# Editing a nanobody against a bacterial DUF2442 domain-containing protein

The target is a bacterial DUF2442 domain-containing protein: MTSLAPDTDIRVLAVSVDESRLSVDLMDGRSISVPLAWYPRLANATPEERAHWEVAGGGYGIHWPDIDEDLSTEGLLRGARAPQPHTPAEQPA

The starting binder is a nanobody, numbered sequentially rather than by an antibody scheme: EVQLVESGGGVVQPGGSLRLSCAASGFTFRILIMYWYRQAAGIERELIASITLNGRTSYVDSVKGRFTISRDNSENTMYLQMNSLRAEDTGLYYCAATILLDEDYGRARQYWGQGTLVTVSS

Predicted structure:
């Protein structure tokens, strides 16, 4: 009798956020690390706001209540990121 | 606006059965995961069952073998078949769903229904 599927398990195991990266460990042993700049709400948040995350939706989401950010492991795995309008007229220093 | 509407709650004798439904509407993309939570008086809401878009299910031990979660993706409706009900199953049963908000960003948010009351009493 087999009760465990051999498929991937993309539920969140752990999340860490530092000044440059969002890192997510999945239940199936994979780890995802992406630039924090991909998610402006997280990039502009304080360290306390970044640290205050919750596993959401039975493990398929991550919620940051202080900044109303909600990411999915499905989106992380396919490289989804906040849309960034490219602005060629940047302010030179 | 996203809405989750539960139905099917009621009063039932111990050993009886009920079937809960949760209809989802108002979303743009797709529901990734749907869940049933329950809350007995004076305690925290607990996850009791979940079902993914491709049909993978999960249950807490206290309901395994008695409750069956199912999902009709064409109707955006989830069901909870509850058999062999016991007094400790009494509570407010919430539907919840993790719904994709946008494809490019990949944000998903958990939404909650209002709850449907199940009372198991003789």
């Amino acid at each position: 009798m087999t009760s465990l599927a051999p498929d991937t398990d993309i539920r969140v195991l752990a999340v860490s956020v530092d000044e440059s990266r969002l890192s997510v460990d999945l239940m199936d042993g994979r780890s995802i690390s992406v630039p924090l700049a991909w998610y402006p709400r997280l990039a502009n948040a304080t360290p306390e706001e970044r640290a205050h995350w919750e596993v959401a939706g039975g493990g398929y989401g991550i919620h940051w209540p202080d900044i109303d950010e909600d990411l999915s492991t499905e989106g992380l795995l396919r490289g989804a990121r906040a849309p960034q309008p490219h602005t060629p007229a940047e302010q030179p220093a | 606006e996203v809405q989750l509407v539960e139905s099917g709650g009621g009063v039932v004798q111990p050993g009886g059965s009920l079937r809960l439904s949760c209809a989802a509407s108002g979303f743009t993309f797709r529901i990734l995961i749907m869940y049933w939570y329950r809350q007995a008086a004076g305690i925290e809401r607990e996850l009791i069952a979940s079902i993914t878009l491709n049909g993978r299910t999960s249950y807490v031990d206290s309901v395994k073998g008695r409750f069956t979660i199912s999902r009709d993706n064409s109707e955006n409706t989830m069901y909870l078949q509850m058999n062999s009900l016991r007094a400790e199953d009494t509570g407010l049963y919430y539907c919840a769903a993790t719904i994709l908000l946008d494809e490019d960003y990949g944000r998903a948010r958990q939404y909650w229904g209002q709850g449907t009351l199940v009372t198991v009493s003789s």

All structures and binding effects here come from computation, not from measurement.

## The middle of CDR3 and the contact with target Glu74

The binder's Asp104, in CDR3, makes a backbone-to-backbone hydrogen bond with target Arg81. True or false: Asp104Arg weakens predicted binding.

False; predicted binding barely shifts, and the starting binder remains the parent sequence, the best so far and the base for the next edit. The backbone bond survives, and binder Arg107 gains a hydrogen bond to the target's Asp68 backbone and a salt bridge with target Glu69. Reversing the charge is probably tolerated because this contact runs through the main chain.

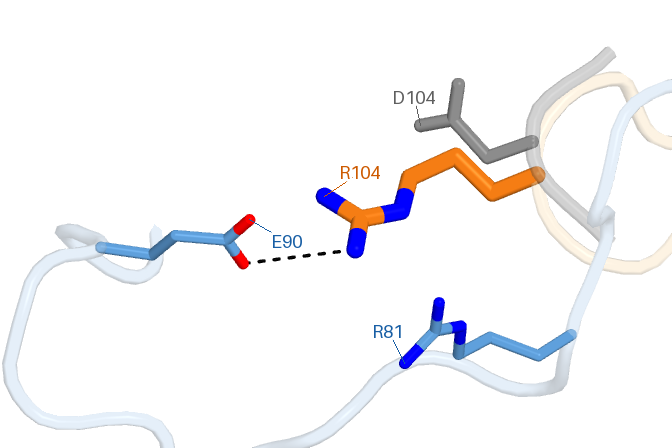
Asp104Arg near target Arg81 and Glu90, with the old side chain in gray, the new one in orange and target residues in blue. Here and below, any dashes link polar atoms that lie close in one sampled model; the text counts only contacts that most of the models share.

Binder Tyr105, in CDR3, nestles among target Tyr39, Glu69, Leu71, Arg81, Ala82 and Pro83, and hydrogen-bonds to Glu69. In what direction, if any, would Tyr105Phe move binding?

Sharply downward in the prediction, with no reliable placement of the binder. Phenylalanine keeps the ring but lacks the hydroxyl, which suggests that the bond to target Glu69 helps anchor the loop.

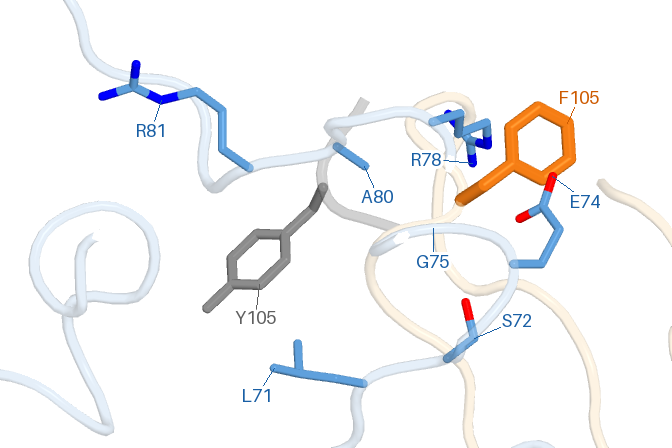
Tyr105Phe laid onto the parent's pose, with target residues including Leu71, Ser72, Arg78 and Arg81.

In CDR1, binder Leu32 rests against Glu74, on a target helix. How would Leu32Lys change engagement with the target?

It greatly weakens predicted engagement, and the binding geometry becomes uncertain. Lysine beside glutamate looks attractive, but leucine's compact nonpolar shape may matter more here than a possible charge pair.

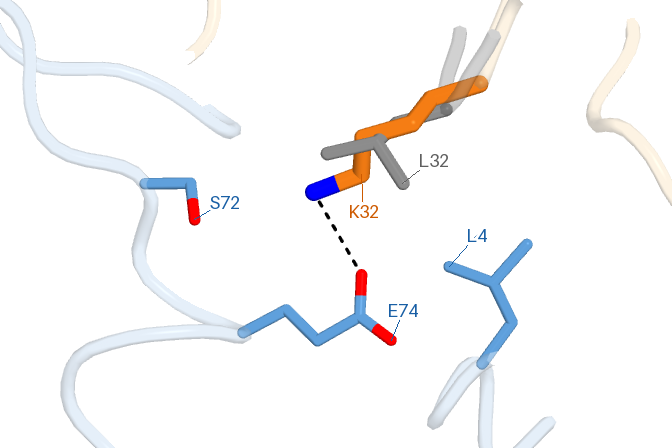
Leu32Lys with target Leu4, Ser72 and Glu74.

Binder Tyr105 offers both a broad ring to the target residues around Leu71 and a hydrogen bond to target Glu69. True or false: Tyr105His makes the nanobody a weaker predicted binder.

True, it is predicted to be much weaker, and no dependable complex emerges. Histidine can form hydrogen bonds, but it is probably too short to fill the site and reach target Glu69 as tyrosine does.

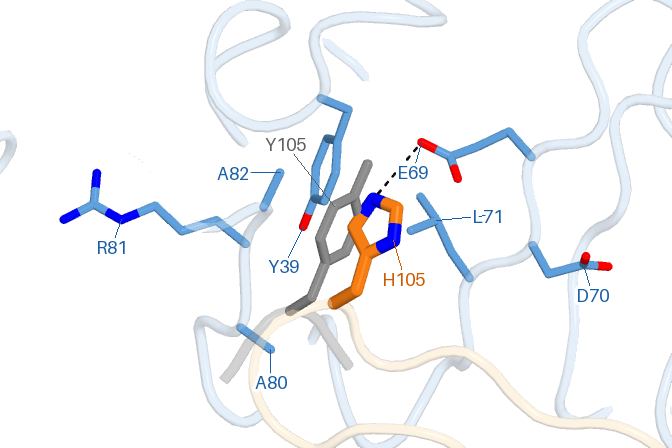
Tyr105His with target residues including Tyr39, Glu69, Leu71 and Arg81.

The backbone of binder Gly106, in CDR3, hydrogen-bonds to the main chain and side chain of Ser72, on a target strand. Which way, if any, would Gly106Thr move binding?

Computed binding falls steeply, and the new contacts cannot be trusted. Glycine has no side chain and bends freely, so threonine may obstruct the close approach or distort the loop.

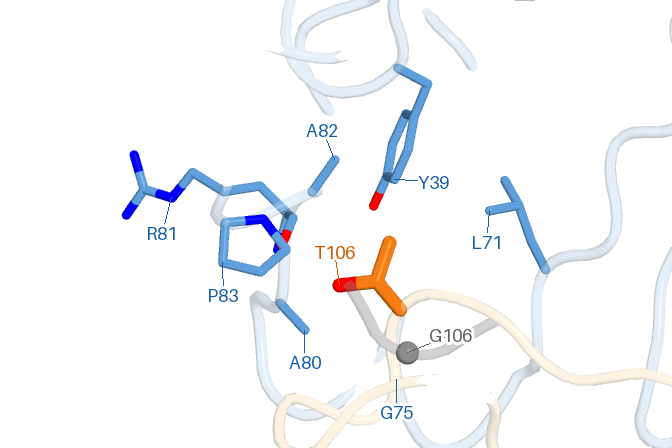
Gly106Thr with target residues including Tyr39, Leu71, Gly75 and Ala80.

## Around target Gly57, Tyr60 and Arg78

Binder Ile33, in CDR1, lies against target Tyr60. How would Ile33Asn change engagement?

It weakens modelled engagement and leaves the binder's position in doubt. A small polar amide is likely a poorer partner for the tyrosine ring than a hydrocarbon side chain.

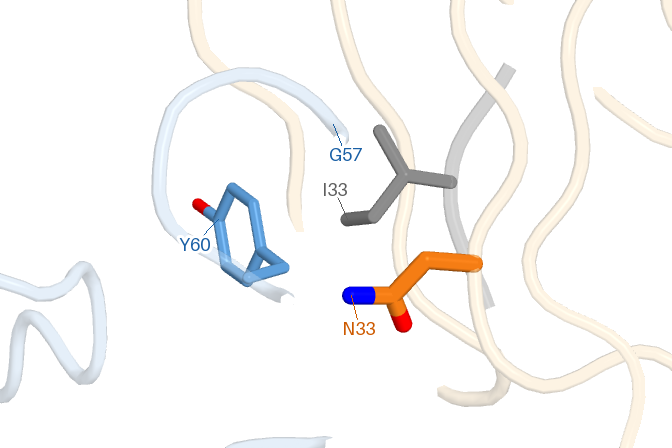
Ile33Asn with target Gly57 and Tyr60.

Late in CDR3, binder Gln110 hydrogen-bonds to the backbone of Gly57, in a target loop. True or false: Gln110Ile lowers predicted affinity.

True, predicted affinity drops a long way, and the design has no convincing bound arrangement. Isoleucine's side chain cannot make that bond, and its branched shape may also fit poorly.

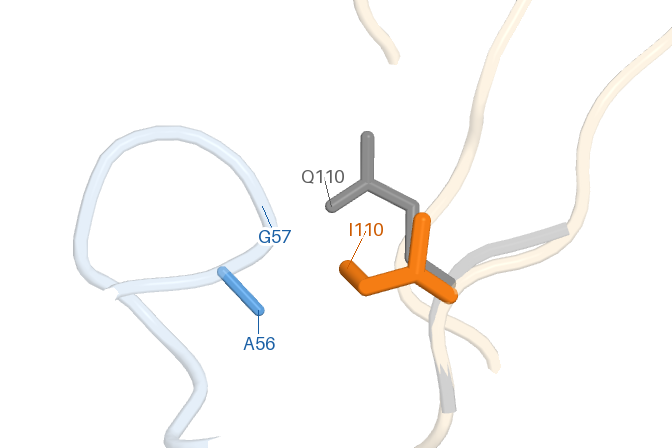
Gln110Ile laid onto the parent's pose, with target Ala56 and Gly57.

Binder Glu103, in CDR3, lies along target Arg78, holding it with a salt bridge and a hydrogen bond from its own backbone. In what direction, if any, would Glu103Gly move binding?

Far downward, according to the prediction, with no trustworthy pose. Glycine removes both the charge and the surface that meet the arginine, and it may loosen the loop too.

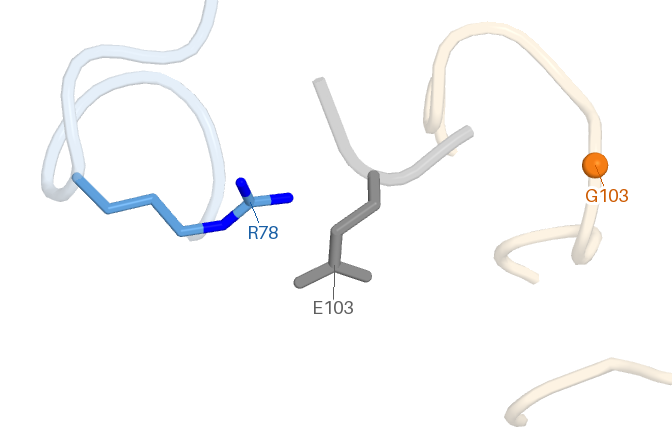
Glu103Gly laid onto the parent's pose, with target Arg78.

Binder Tyr35, in CDR1, presses against target Gly57 and Gly58 and hydrogen-bonds to the Gly57 backbone. How would Tyr35Ser change engagement?

It greatly strengthens predicted engagement, and this design becomes the parent sequence. Ser35 has no lasting contact with the target, but binder Gln110 now rests against target Gly57. Removing the bulky ring may let the target loop settle more comfortably, so a residue that makes contacts can still be worth replacing.

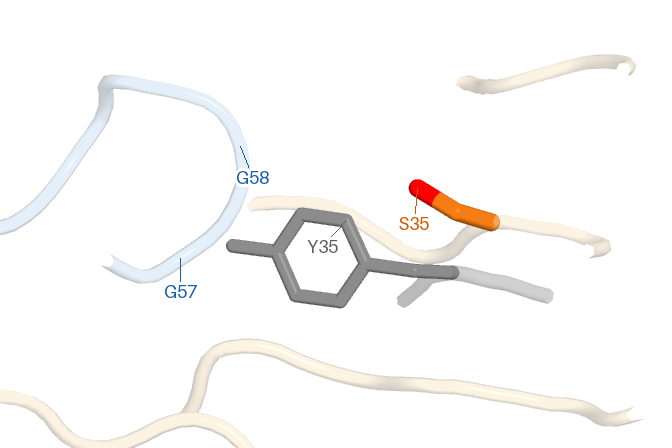
Tyr35Ser with target Gly57 and Gly58.

## CDR3 along the target from Asp70 to Arg81

Binder Arg107 leans on target Asp70 while sitting near the like charge of target Arg41. True or false: Arg107Pro weakens predicted binding.

True, the predicted loss is large, and the complex is poorly defined. Proline removes the possible repulsion, but it also restricts the backbone, which probably disturbs the loop's fit along the target strand.

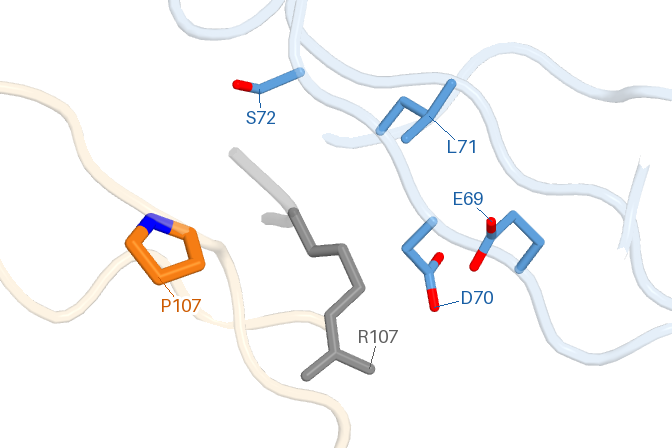
Arg107Pro with target Glu69, Asp70, Leu71 and Ser72.

In the parent sequence, Glu103 still lies against target Arg78 and pairs with its charge. Which way, if any, would Glu103Ser move binding?

Predicted binding goes sharply down. Ser103 keeps the backbone hydrogen bond to target Arg78 and adds a side-chain one, but the salt bridge and packing are gone. Binder Arg107 gains salt bridges with target Glu69 and Asp70 and a bond to the target's Asp68 backbone, yet these apparently cannot make up for the glutamate.

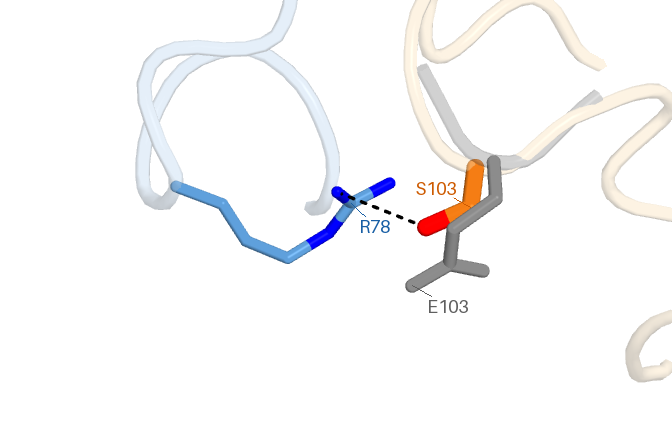
Glu103Ser with target Arg78.

Binder Asp104 meets target Arg81 backbone to backbone. How would Asp104Tyr change engagement?

It weakens computed engagement severely. The backbone bond persists and binder Ile33 gains contact with target Gly57, but binder Glu103 loses its salt bridge with target Arg78, and binder Tyr105 loses touch with target Pro83. A bulky ring in place of a charged group may unsettle its neighbours.

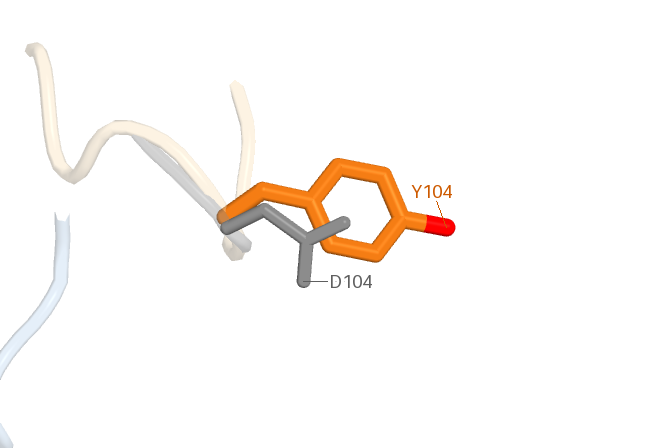
A close-up of the binder's Asp104Tyr edit, with no target residue near enough to be drawn.

Binder Ala108, in CDR3, only grazes target Asp70, Leu71 and Ser72. True or false: Ala108Asn makes the nanobody a weaker predicted binder.

True, it is predicted to be far weaker, and it cannot be placed with confidence. Light contact need not mean spare room, and asparagine may be too large or too polar this close to the strand.

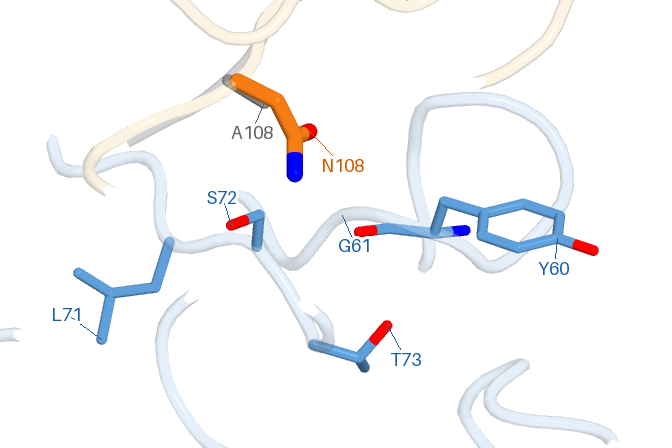
Ala108Asn laid onto the parent's pose, with target residues including Tyr60, Leu71 and Ser72.

The hydrogen bond from binder Asp104 to target Arg81 uses neither side chain. In what direction, if any, would Asp104Ile move binding?

Downward, the prediction says. That bond remains, and Arg56, in the binder's CDR2, gains a salt bridge with target Asp9. However, target Gly57 loses its backbone hydrogen bond with binder Thr98 and its contact with binder Gln110. A branched, nonpolar residue may alter how CDR3 sits.

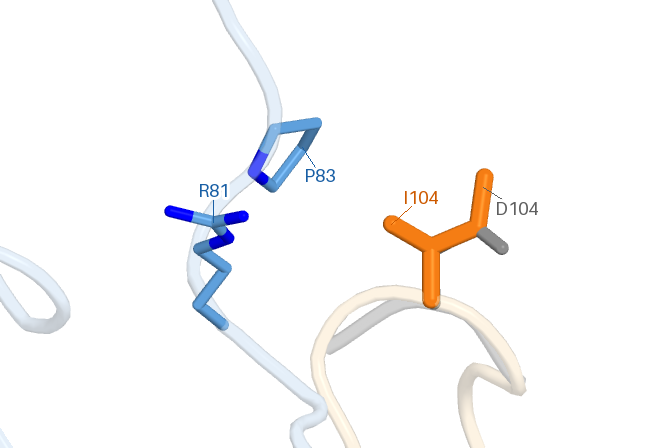
Asp104Ile with target Arg81 and Pro83.

Binder Asp104 carries a small, charged side chain beside its backbone link to target Arg81. How would Asp104Trp change engagement?

Predicted engagement becomes much weaker. The backbone link is intact, and the contacts do not explain the loss. Since arginine is tolerated in the starting binder while tyrosine, isoleucine and tryptophan fare poorly here, the position may prefer charged, water-friendly side chains.

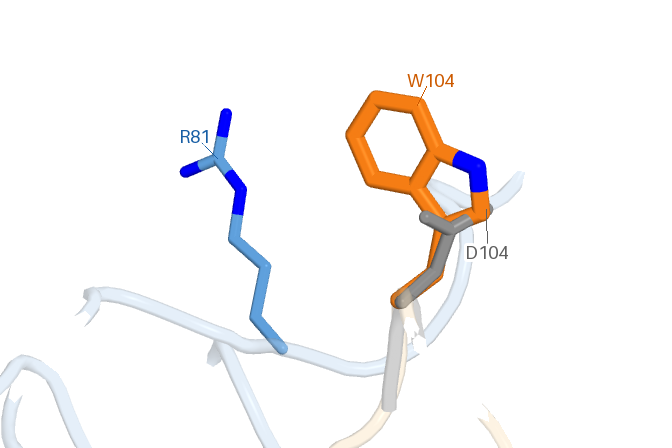
Asp104Trp with target Arg81.

## The contacts with target Tyr60, Arg78 and Ser72

Binder Ile33 still sits against target Tyr60. True or false: Ile33Leu weakens predicted binding.

False; predicted binding strengthens, and the edit joins Tyr35Ser in the parent sequence. Leu33 touches target Gly58 as well as Tyr60, while binder Arg56 gains packing and a salt bridge with target Asp9. Leucine stays nonpolar, unlike asparagine, and branches farther from the backbone than isoleucine, which probably suits this surface better.

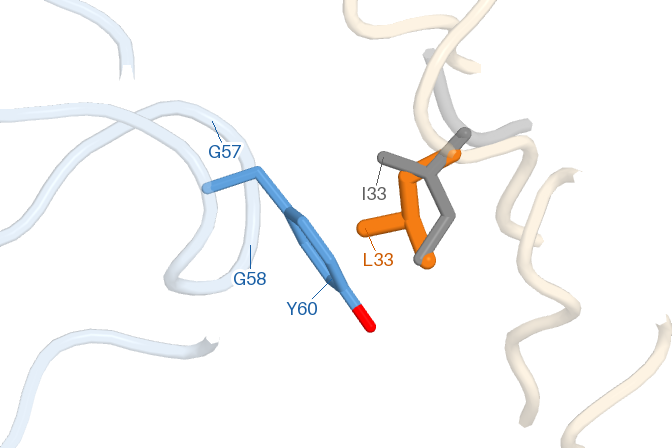
Ile33Leu with target Gly57, Gly58 and Tyr60.

Binder Glu103 holds target Arg78 through charge, packing and a backbone hydrogen bond. Which way, if any, would Glu103Thr move binding?

Modelled binding drops steeply. Thr103 retains only the backbone bond, and binder Gln110 no longer rests against target Gly57. Together with the glycine and serine results, this points to a need for a long, acidic side chain.

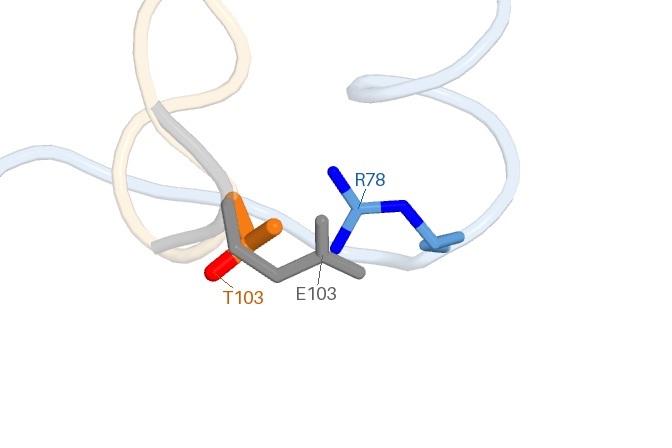
Glu103Thr with target Arg78.

In CDR2, binder Thr52 also touches target Tyr60. How would Thr52Asn change engagement?

It leaves predicted engagement about the same, so the edit is not carried forward. Asn52 keeps the contact and adds a hydrogen bond to target Tyr60. That bond may merely replace one with water, for little net gain.

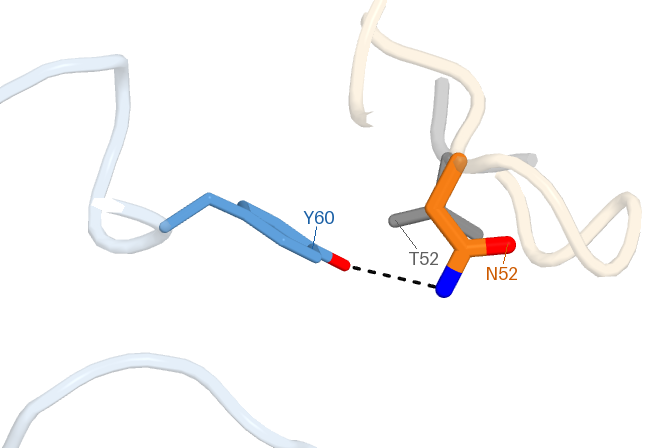
Thr52Asn with target Tyr60.

Binder Gly106 brings its backbone close enough to hydrogen-bond with target Ser72. True or false: Gly106Asn lowers predicted affinity.

True, predicted affinity is far lower, and the bound arrangement is unresolved. Asparagine can adopt some of glycine's unusual backbone angles yet, like threonine, fares badly, so the likely problem is a lack of room for a side chain.

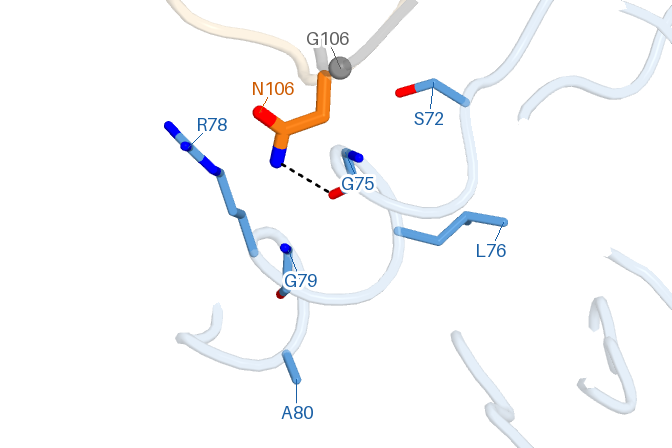
Gly106Asn with target residues including Ser72, Gly75, Leu76 and Arg78.

## The whole interface

The best design overall is Ile33Leu + Tyr35Ser. It is predicted to bind far better than the starting nanobody, and its interface is modelled with confidence.

Its sequence is: EVQLVESGGGVVQPGGSLRLSCAASGFTFRILLMSWYRQAAGIERELIASITLNGRTSYVDSVKGRFTISRDNSENTMYLQMNSLRAEDTGLYYCAATILLDEDYGRARQYWGQGTLVTVSS

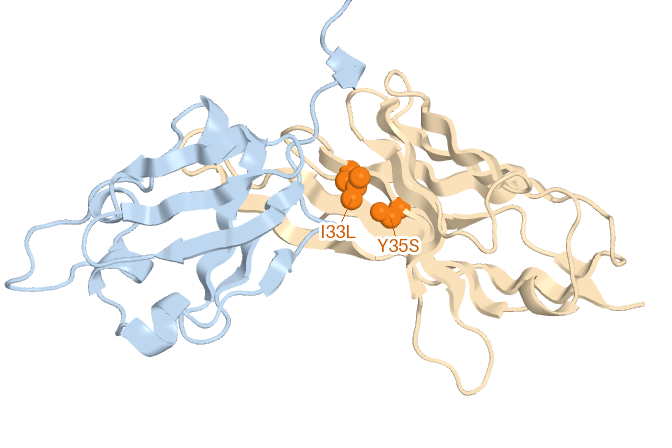
The whole final complex, with the target in pale blue, the binder in pale orange and the side chains of Ile33Leu + Tyr35Ser as orange spheres.

The predictions favor a binder whose CDR3 follows the target strand from Asp68 to Ser72 closely. On the binder, that means glutamate at 103 to pair with target Arg78, tyrosine at 105 to supply both a ring and a hydroxyl beside target Glu69, and glycine at 106 against target Ser72. Binder Arg107, a small Ala108 and a polar Gln110 are also worth keeping, though each is compared with only one alternative. Position 104 binds through its backbone and appears to accept either charge. The final model also has salt bridges from binder Arg109 to target Asp68 and Asp70, binder Arg30 to target Glu74, and binder Arg56 to target Asp9, but those arginines are never edited.

The predicted gains come from CDR1, facing target Gly57, Gly58 and Tyr60, where the binder does best with a nonpolar leucine at 33 and a small serine at 35. Threonine and asparagine serve about equally at 52. The predictions argue against lysine in place of binder Leu32, asparagine at 33, a bulky ring at 35, short neutral residues at 103, aromatic or hydrophobic residues at 104, other rings at 105, larger side chains at 106 or 108, and proline at 107.